The target is an archaeal transcription regulator TrmB N-terminal domain-containing protein.

Target sequence: MDFLDLEDKEDLEIIFEVFDLNSLQREIFRELEENKLTVQEIADRVDRNRSTAQRALQEMIDKDILMREGKTDKTVYYIYTTLPVSELKEVTLEAIDSWHREVKNKLD

Starting nanobody, numbered sequentially rather than by an antibody scheme: QLQLVESGGGLVQAGGSLRLSCTASGSTERMGWFRQGPGKEREFVAVIWVPTGVIYYVDSVKGRFTISRDNAKNTLYLQMNSLKSEDTAVYYCAANERLWTKYPYWGKGTRVTVSS

Computed backbone of the complex, before any changes:
């Protein structure tokens, strides 16, 4: 299990493993660390079509690692943001604890 | 089966306040408020991770809305101050029992209308 070897892993790599993000979703997260972006802006930055980006974003929203907010500036559109990394660290630790409890219950 | 019951919606003038409540029938790992305005998709408003107390708000409500929880009553609150017409929406309580999963449990919603 790669997560047991933490020697050279950055905080974000640990978070990505726990949230089970694929390579596209990891690229999306890194683009959103410093920016608030629309789906088209994200698709352009990660070099994917809009529908592919939208599906990846929806999965990340379902995992609560991203949020979106509707904005009105002549038309309605959505921008995407990440949770702050400091908050994700706490959620990540709780997720590990929760999984540990589940494993213990199953293996009893 | 976890059940969520919202209350507290109503008609309020701009600048006014409302407090929404959501009572859960059992334990939760996350609880949150979402809203759906006219002609829009449902969007995130605020979330609390129950064991840690971590809270996050969408930017448009920061400083105006406060999420809180009464653990003894399994009740989530949303205090909404300085209400604006764009806050008009059906507000939904959502919860899950396990982190990093979808929100499988939703209330029926409570309507908030902000008049000018």
């Amino acid at each position: 299990m790669d997560f047991l070897d933490l020697e050279d892993k950055e905080d974000l790599e640990i978070i990505f493993e726990v949230f089970d993000l694929n390579s596209l979703q990891r690229e999306i997260f890194r683009e959103l660390e410093e920016n608030k972006l629309t789906v088209q802006e994200i698709a352009d930055r990660v070099d994917r079509n809009r529908s592919t980006a939208q599906r990846a974003l929806q999965e990340m929203i379902d995992k609560d690692i991203l949020m979106r907010e509707g904005k009105t500036d002549k038309t309605v559109y959505y921008i995407y943001t990440t949770l702050p990394v400091s908050e994700l660290k706490e959620v990540t630790l709780e997720a590990i604890d929760s999984w540990h409890r589940e494993v213990k219950n199953k293996l009893d | 089966q976890l059940q969520l019951v919202e209350s507290g919606g109503g008609l309020v003038q701009a600048g006014g306040s409302l407090r929404l409540s959501c009572t859960a029938s059992g334990s939760t790992e996350r609880m949150g408020w979402f809203r759906q305005g006219p002609g829009k998709e449902r969007e995130f408003v605020a979330v609390i991770w129950v064991p840690t107390g971590v809270i996050y708000y969408v930017d448009s409500v920061k400083g105006r809305f406060t999420i809180s929880r009464d653990n003894a009553k399994n009740t989530l609150y949303l205090q909404m101050n300085s209400l604006k017409s764009e806050d008009t929406a059906v507000y939904y309580c959502a919860a899950n029992e396990r982190l990093w999963t979808k929100y499988p449990y939703w209330g029926k919603g409570t309507r908030v209308t902000v008049s000018s």

Every structure and binding outcome here is a computed prediction, not a measurement.

## Mutant 1: Asp29 and Asn54

Changing the binder's glutamate 29 to aspartate and valine 54 to asparagine hurt predicted binding. Glu29 had formed a salt bridge with target Arg101 while sitting near the like charge of target Glu94, and Val54 had rested against target Glu90. The mutant could not be placed reliably, so its contacts offered no explanation. The starting design remained the incumbent.

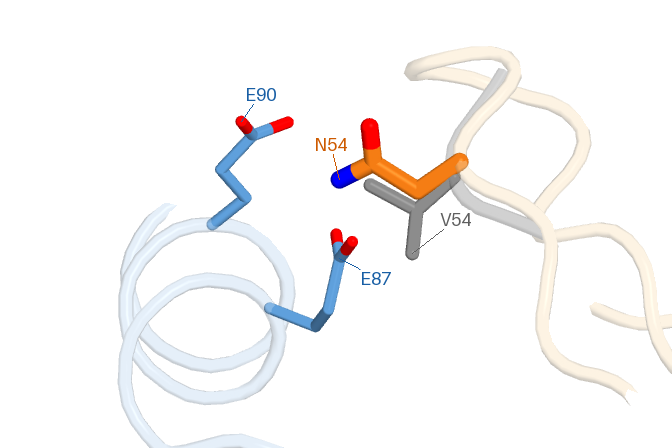
Valine 54 to asparagine, overlaid on the earlier pose near target Glu87 and Glu90, with the old side chain gray, the new one orange and target residues blue. These views use one predicted model apiece and draw its polar contacts as dashes; the discussion ignores those that don't recur across predictions.

## Mutant 2: Pro99 and Met100

After changing leucine 99 to proline and tryptophan 100 to methionine, the binder showed a gain in predicted affinity. Position 99 kept target Ala95 and traded Glu94 for Ser98. Met100 held the tryptophan's hydrophobic patch of target Val18, Phe19 and Ala95, adding contact with Lys63 and a backbone hydrogen bond to Asp64. A flexible side chain may fit there better, though neither change was tested alone. Both were carried forward.

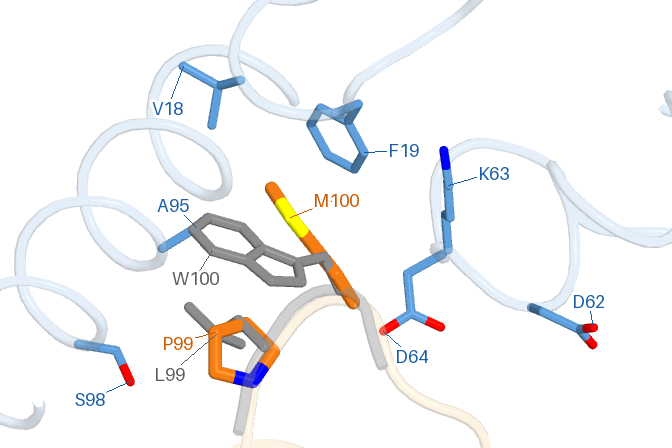
Leucine 99 to proline and tryptophan 100 to methionine, with target Val18, Phe19, Lys63, Asp64, Ala95 and Ser98.

## Mutant 3: Gly51 and Lys101

The thing to know about proline 51 to glycine with threonine 101 to lysine is that the pair strengthened the modeled interaction. Gly51 only grazed target Glu94, where proline had packed, and Lys101 hardly reached target Asp62. Elsewhere, binder Trp49 gained a hydrogen bond to target Asp64. Glycine may have relaxed the loop, or lysine may have suited the acidic surroundings. This became the incumbent.

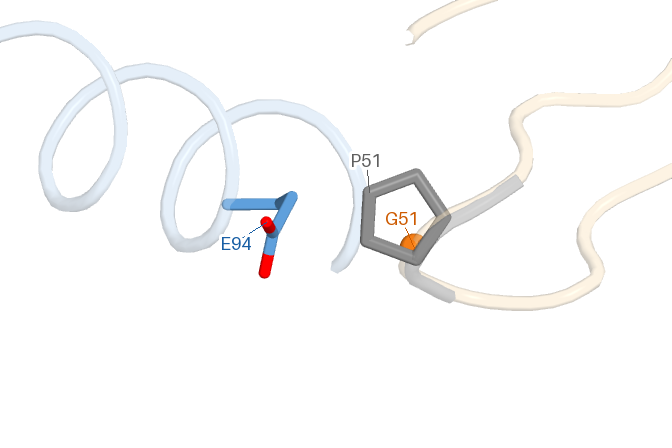
Proline 51 to glycine, beside target Glu94.

## Mutant 4: Tyr30 and Ile100

Changing arginine 30 to tyrosine and methionine 100 to isoleucine badly hurt predicted binding. No dependable pose emerged. Tyrosine cannot reproduce arginine's salt bridge to target Asp64, and branched isoleucine may fit poorly against target Val18 and Phe19. Both changes were dropped.

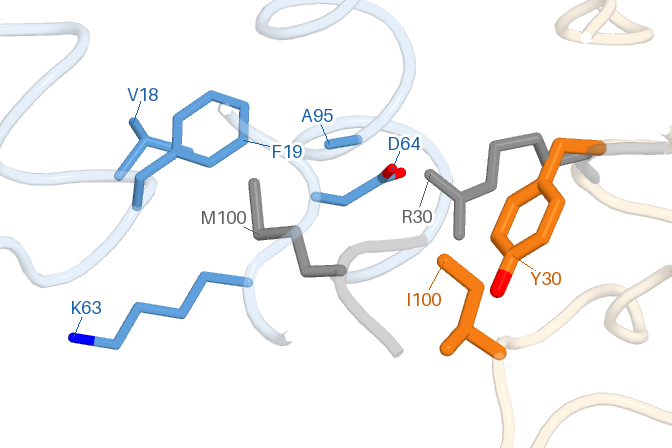
Arginine 30 to tyrosine and methionine 100 to isoleucine, overlaid on the earlier pose near target Val18, Phe19 and Asp64.

## Mutant 5: Leu56 and Lys98

After tyrosine 56 to leucine and arginine 98 to lysine, computed affinity fell below the incumbent's. Lys98 preserved the salt bridge to target Glu102, while Leu56 kept target Met67 and Leu83 but lost Thr81. Hydrogen bonds shifted elsewhere, and binder Val54 came off target Leu83. Thinner packing seemed the likelier cause, and the incumbent stayed.

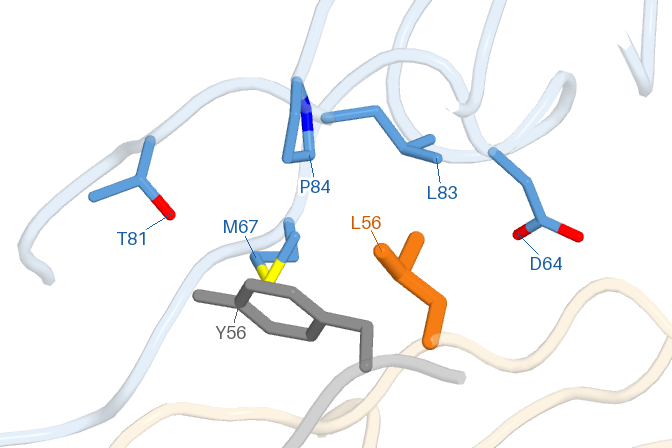
Tyrosine 56 to leucine, with target Met67, Thr81 and Leu83.

## Mutant 6: Leu52

On its own, threonine 52 to leucine greatly weakened the modeled interaction. Threonine had sat against target Glu90 and Glu94, whereas the mutant had no trustworthy placement. A larger, purely hydrophobic side chain probably suited this acidic stretch of helix poorly. It was not kept.

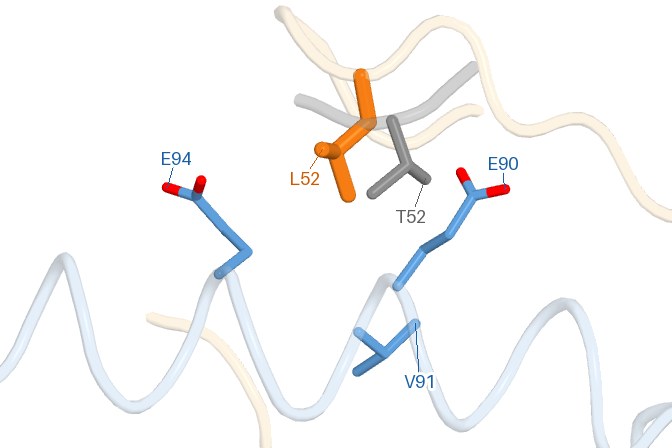
Threonine 52 to leucine, with target Glu90, Val91 and Glu94.

## Mutant 7: Met49 and His52

Changing tryptophan 49 to methionine and threonine 52 to histidine hurt predicted binding severely. Met49 kept target Val91 and reached Glu94, but gave up Leu83 and the hydrogen bond to Asp64. His52 still touched target Glu90 and Glu94, while binder Val54 and Tyr56 each lost some packing. Removing the broad ring or crowding position 52 may have unsettled these neighbors. The incumbent stood.

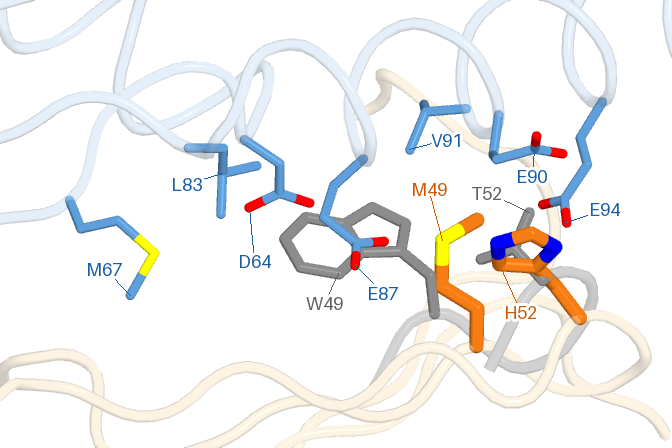
Tryptophan 49 to methionine and threonine 52 to histidine, with target Asp64, Leu83, Glu90, Val91 and Glu94.

## Mutant 8: Lys30 and Asp100

After arginine 30 to lysine and methionine 100 to aspartate, the binder showed a large loss in expected affinity. Its pose was too uncertain to read. Lysine retained the positive charge that had paired with target Asp64, so suspicion fell on aspartate, a charge introduced where methionine had met target Val18, Phe19 and Ala95. The mutant was set aside.

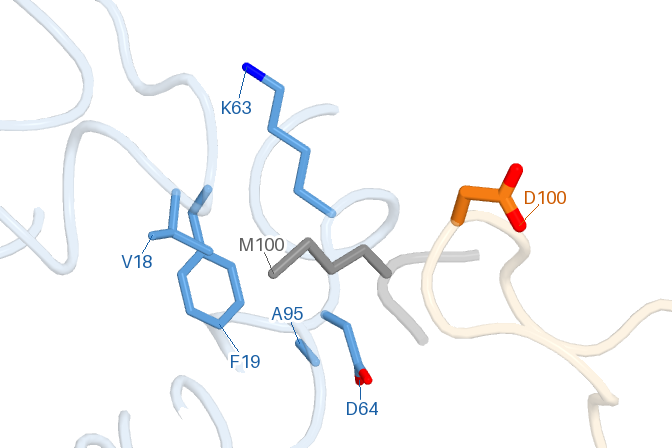
Methionine 100 to aspartate, overlaid on the earlier pose near target Val18, Phe19 and Ala95.

## Mutant 9: Trp54 and Arg100

The thing to know about valine 54 to tryptophan with methionine 100 to arginine is that they sharply weakened the predicted interaction. No reliable complex resulted. Val54 had nestled among target Leu83, Glu87, Glu90 and Val91, where tryptophan may have been too big, and Arg100 brought charge to a position facing hydrophobic residues. Neither was retained.

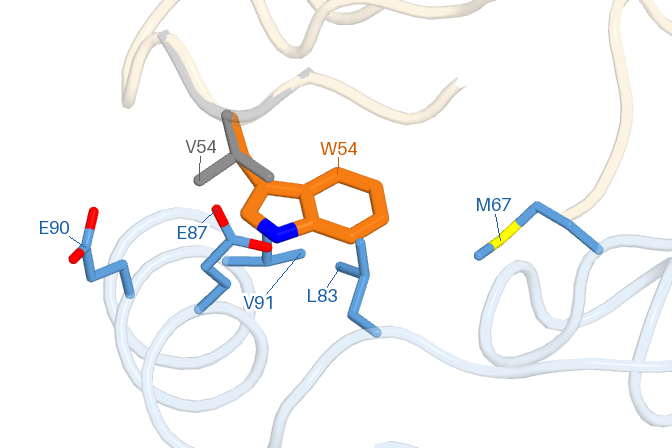
Valine 54 to tryptophan, overlaid on the earlier pose near target Leu83, Glu87, Glu90 and Val91.

## Mutant 10: Gly56 and Glu98

Changing tyrosine 56 to glycine and arginine 98 to glutamate hurt computed binding. Tyrosine had covered target Met67, Thr81 and Leu83, but glycine only brushed the last. Glu98 lost the salt bridge to target Glu102 and found no lasting partner. New contacts between binder Tyr103 and target Asp64 apparently did not compensate, and the incumbent held.

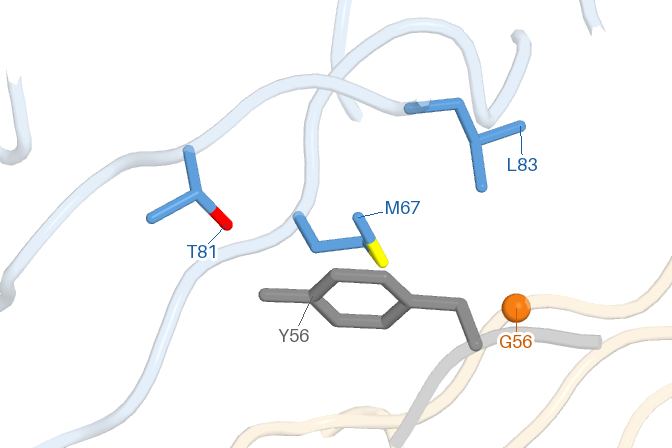
Tyrosine 56 to glycine, with target Met67, Thr81 and Leu83.

## Mutant 11: Ser52

After threonine 52 to serine, predicted affinity rose above the incumbent's. Serine stayed against target Glu90 and replaced simple packing on Glu94 with side-chain and backbone hydrogen bonds. Binder Gly51 gained a backbone hydrogen bond to that same glutamate. Shedding threonine's methyl group while keeping its hydroxyl probably let the loop settle into better bonding geometry. Ser52 was carried forward.

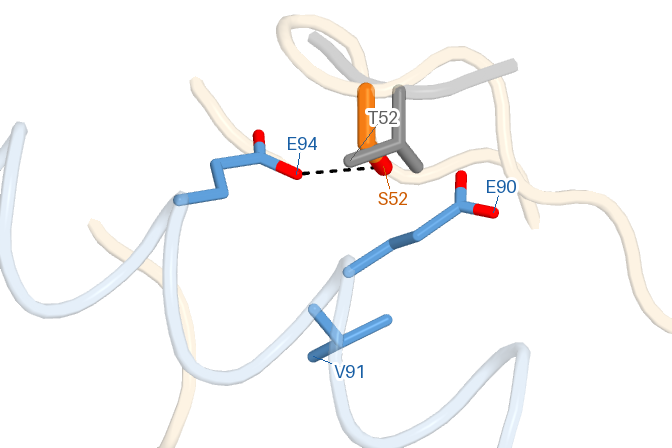
Threonine 52 to serine, with target Glu90, Val91 and Glu94.

## Mutant 12: Tyr29 and Lys30

Together, glutamate 29 to tyrosine and arginine 30 to lysine greatly strengthened the modeled interaction. Position 29 surrendered its salt bridge to target Arg101, but no longer held a negative charge near target Glu94. Its new ring lay along target Glu94, Ala95 and Ser98, while Lys30 maintained the salt bridge to target Asp64.

Binder Met100 left target Ala95 and recovered earlier contacts with Lys63 and Asp64, as binder Trp49 let go of that aspartate. Trading repulsion for packing plausibly drove the gain, though the changes were not separated. Both joined the incumbent.

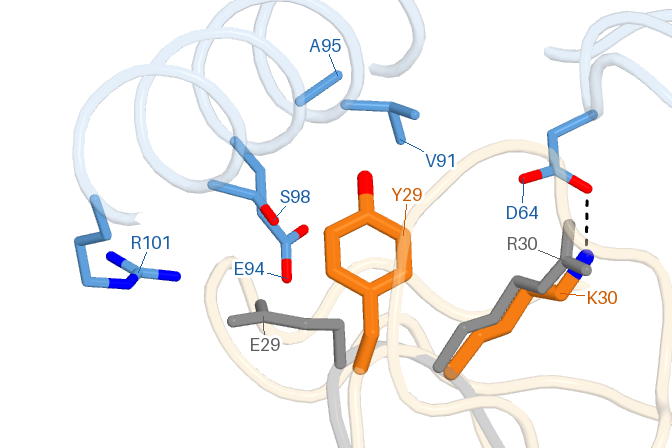
Glutamate 29 to tyrosine and arginine 30 to lysine, with target Asp64, Glu94, Ala95, Ser98 and Arg101.

## Mutant 13: Thr55 and Glu98

Changing isoleucine 55 to threonine and arginine 98 to glutamate was roughly neutral for predicted binding. Position 55 scarcely met the target in either form, and Glu98 again lost the salt bridge to target Glu102. That bridge therefore looked dispensable, which pointed to Tyr56 as the costlier loss in mutant 10. The incumbent was unchanged.

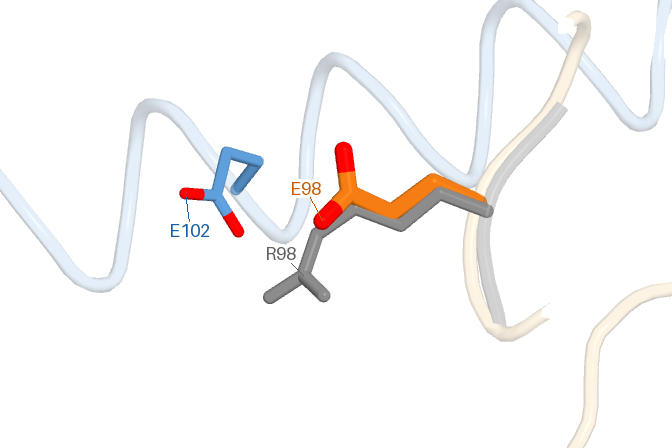
Arginine 98 to glutamate, with target Glu102.

## Mutant 14: Phe29 and Ile100

After tyrosine 29 to phenylalanine and methionine 100 to isoleucine, the binder lost predicted affinity. Phe29 touched the same target residues as tyrosine. Ile100, however, lost methionine's hold on target Val18, Phe19, Lys63 and Asp64, and binder Lys102 stopped packing against target Asp62. This implicated isoleucine without ruling out a role for the missing hydroxyl. Neither change was kept.

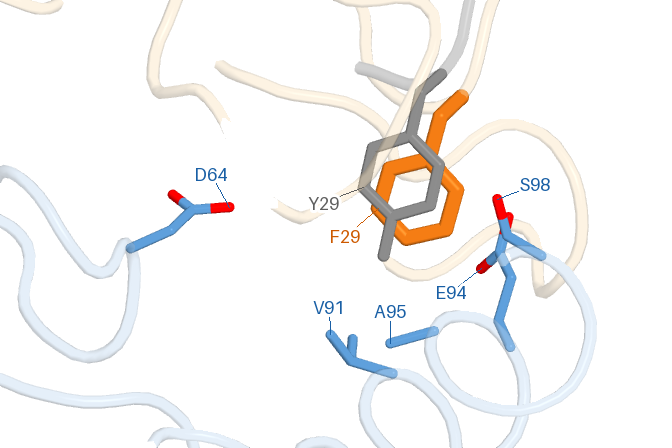
Tyrosine 29 to phenylalanine, with target Glu94, Ala95 and Ser98.

## Mutant 15: Thr29

The thing to know about tyrosine 29 to threonine is that it weakened the computed interaction. The short side chain lost target Ala95 and merely skimmed Glu94 and Ser98, while binder Met100 slipped off target Lys63. This single change showed that tyrosine offered more than the absence of a negative charge, probably the surface of its ring. Tyr29 stayed.

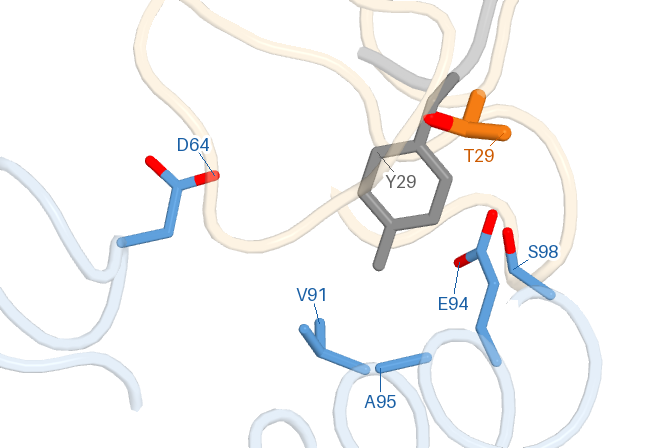
Tyrosine 29 to threonine, with target Glu94, Ala95 and Ser98.

## Mutant 16: Met29 and Pro51

Changing tyrosine 29 to methionine and glycine 51 to proline hurt modeled binding. Met29 retained only target Glu94. Pro51 also leaned on that residue but lost glycine's hydrogen bond to it, consistent with proline's lack of a backbone NH. Binder Met100 shifted from target Lys63 and Asp64 back to Ala95. Either change could have been responsible, and both were discarded.

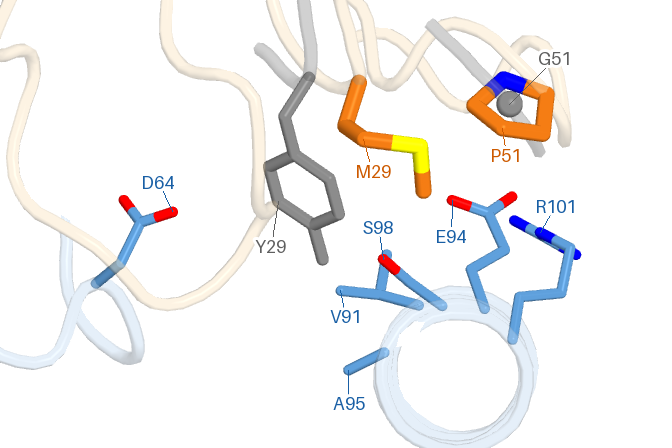
Tyrosine 29 to methionine and glycine 51 to proline, with target Glu94, Ala95 and Ser98.

## Mutant 17: Asn52 and Arg56

After serine 52 to asparagine and tyrosine 56 to arginine, expected affinity fell far below the incumbent's. Asn52 hydrogen-bonded to the backbone of target Glu90, but the bonds from binder positions 51 and 52 to target Glu94 disappeared. Arg56 kept target Met67 and Leu83, exchanging Thr81 for a hydrogen bond to the backbone of Thr82. Binder Tyr29 and Val54 also lost some packing. The new bonds seemed poor substitutes, and the incumbent remained.

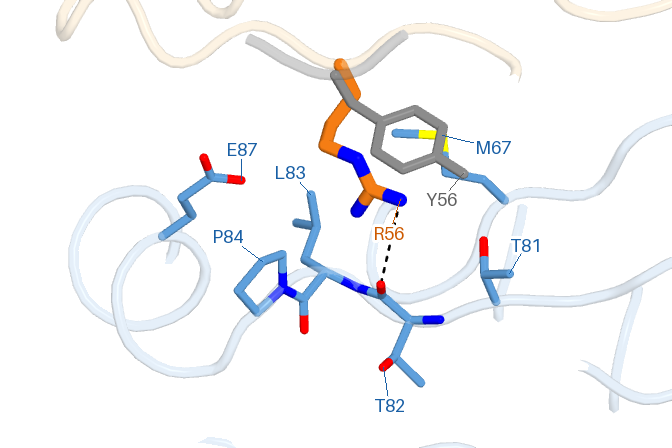
Tyrosine 56 to arginine, with target Met67, Thr81, Thr82 and Leu83.

## What this target wants

The best design was mutant 12, with a confidently modeled interface and far better predicted binding than the start. It carried Tyr29, Lys30, Gly51, Ser52, Pro99, Met100 and Lys101.

Final sequence: QLQLVESGGGLVQAGGSLRLSCTASGSTYKMGWFRQGPGKEREFVAVIWVGSGVIYYVDSVKGRFTISRDNAKNTLYLQMNSLKSEDTAVYYCAANERPMKKYPYWGKGTRVTVSS

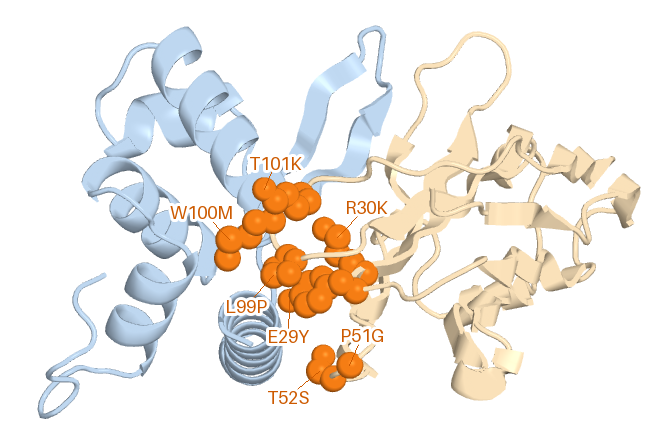
The whole final complex, with the target pale blue, the binder pale orange and side chains that differ from the start as orange spheres.

Along the target helix bearing Glu90, Glu94 and Ser98, the predictions favored a tyrosine ring at binder position 29 and small residues, Gly51 and Ser52, that hydrogen-bonded to target Glu94. Single changes gave the cleanest evidence: tyrosine beat threonine at 29, while at 52 serine beat threonine and leucine did far worse than threonine.

At target Val18 and Phe19, they favored a flexible, hydrophobic methionine at binder position 100, which arrived together with Pro99. Target Asp64 paired with a positive side chain at binder position 30. Across target Met67, Leu83 and Val91, the preferred cover was the binder's original aromatic Trp49 and Tyr56 and compact Val54. These preferences came from paired changes and are less certain.

The predictions argued against charge or isoleucine at binder position 100, extra bulk at 52 or 54, and removing the rings at 29, 49 or 56. Salt bridges to target Arg101 and Glu102 appeared expendable, so the designs to favor are those that preserve close packing and the hydrogen bonds to target Glu94.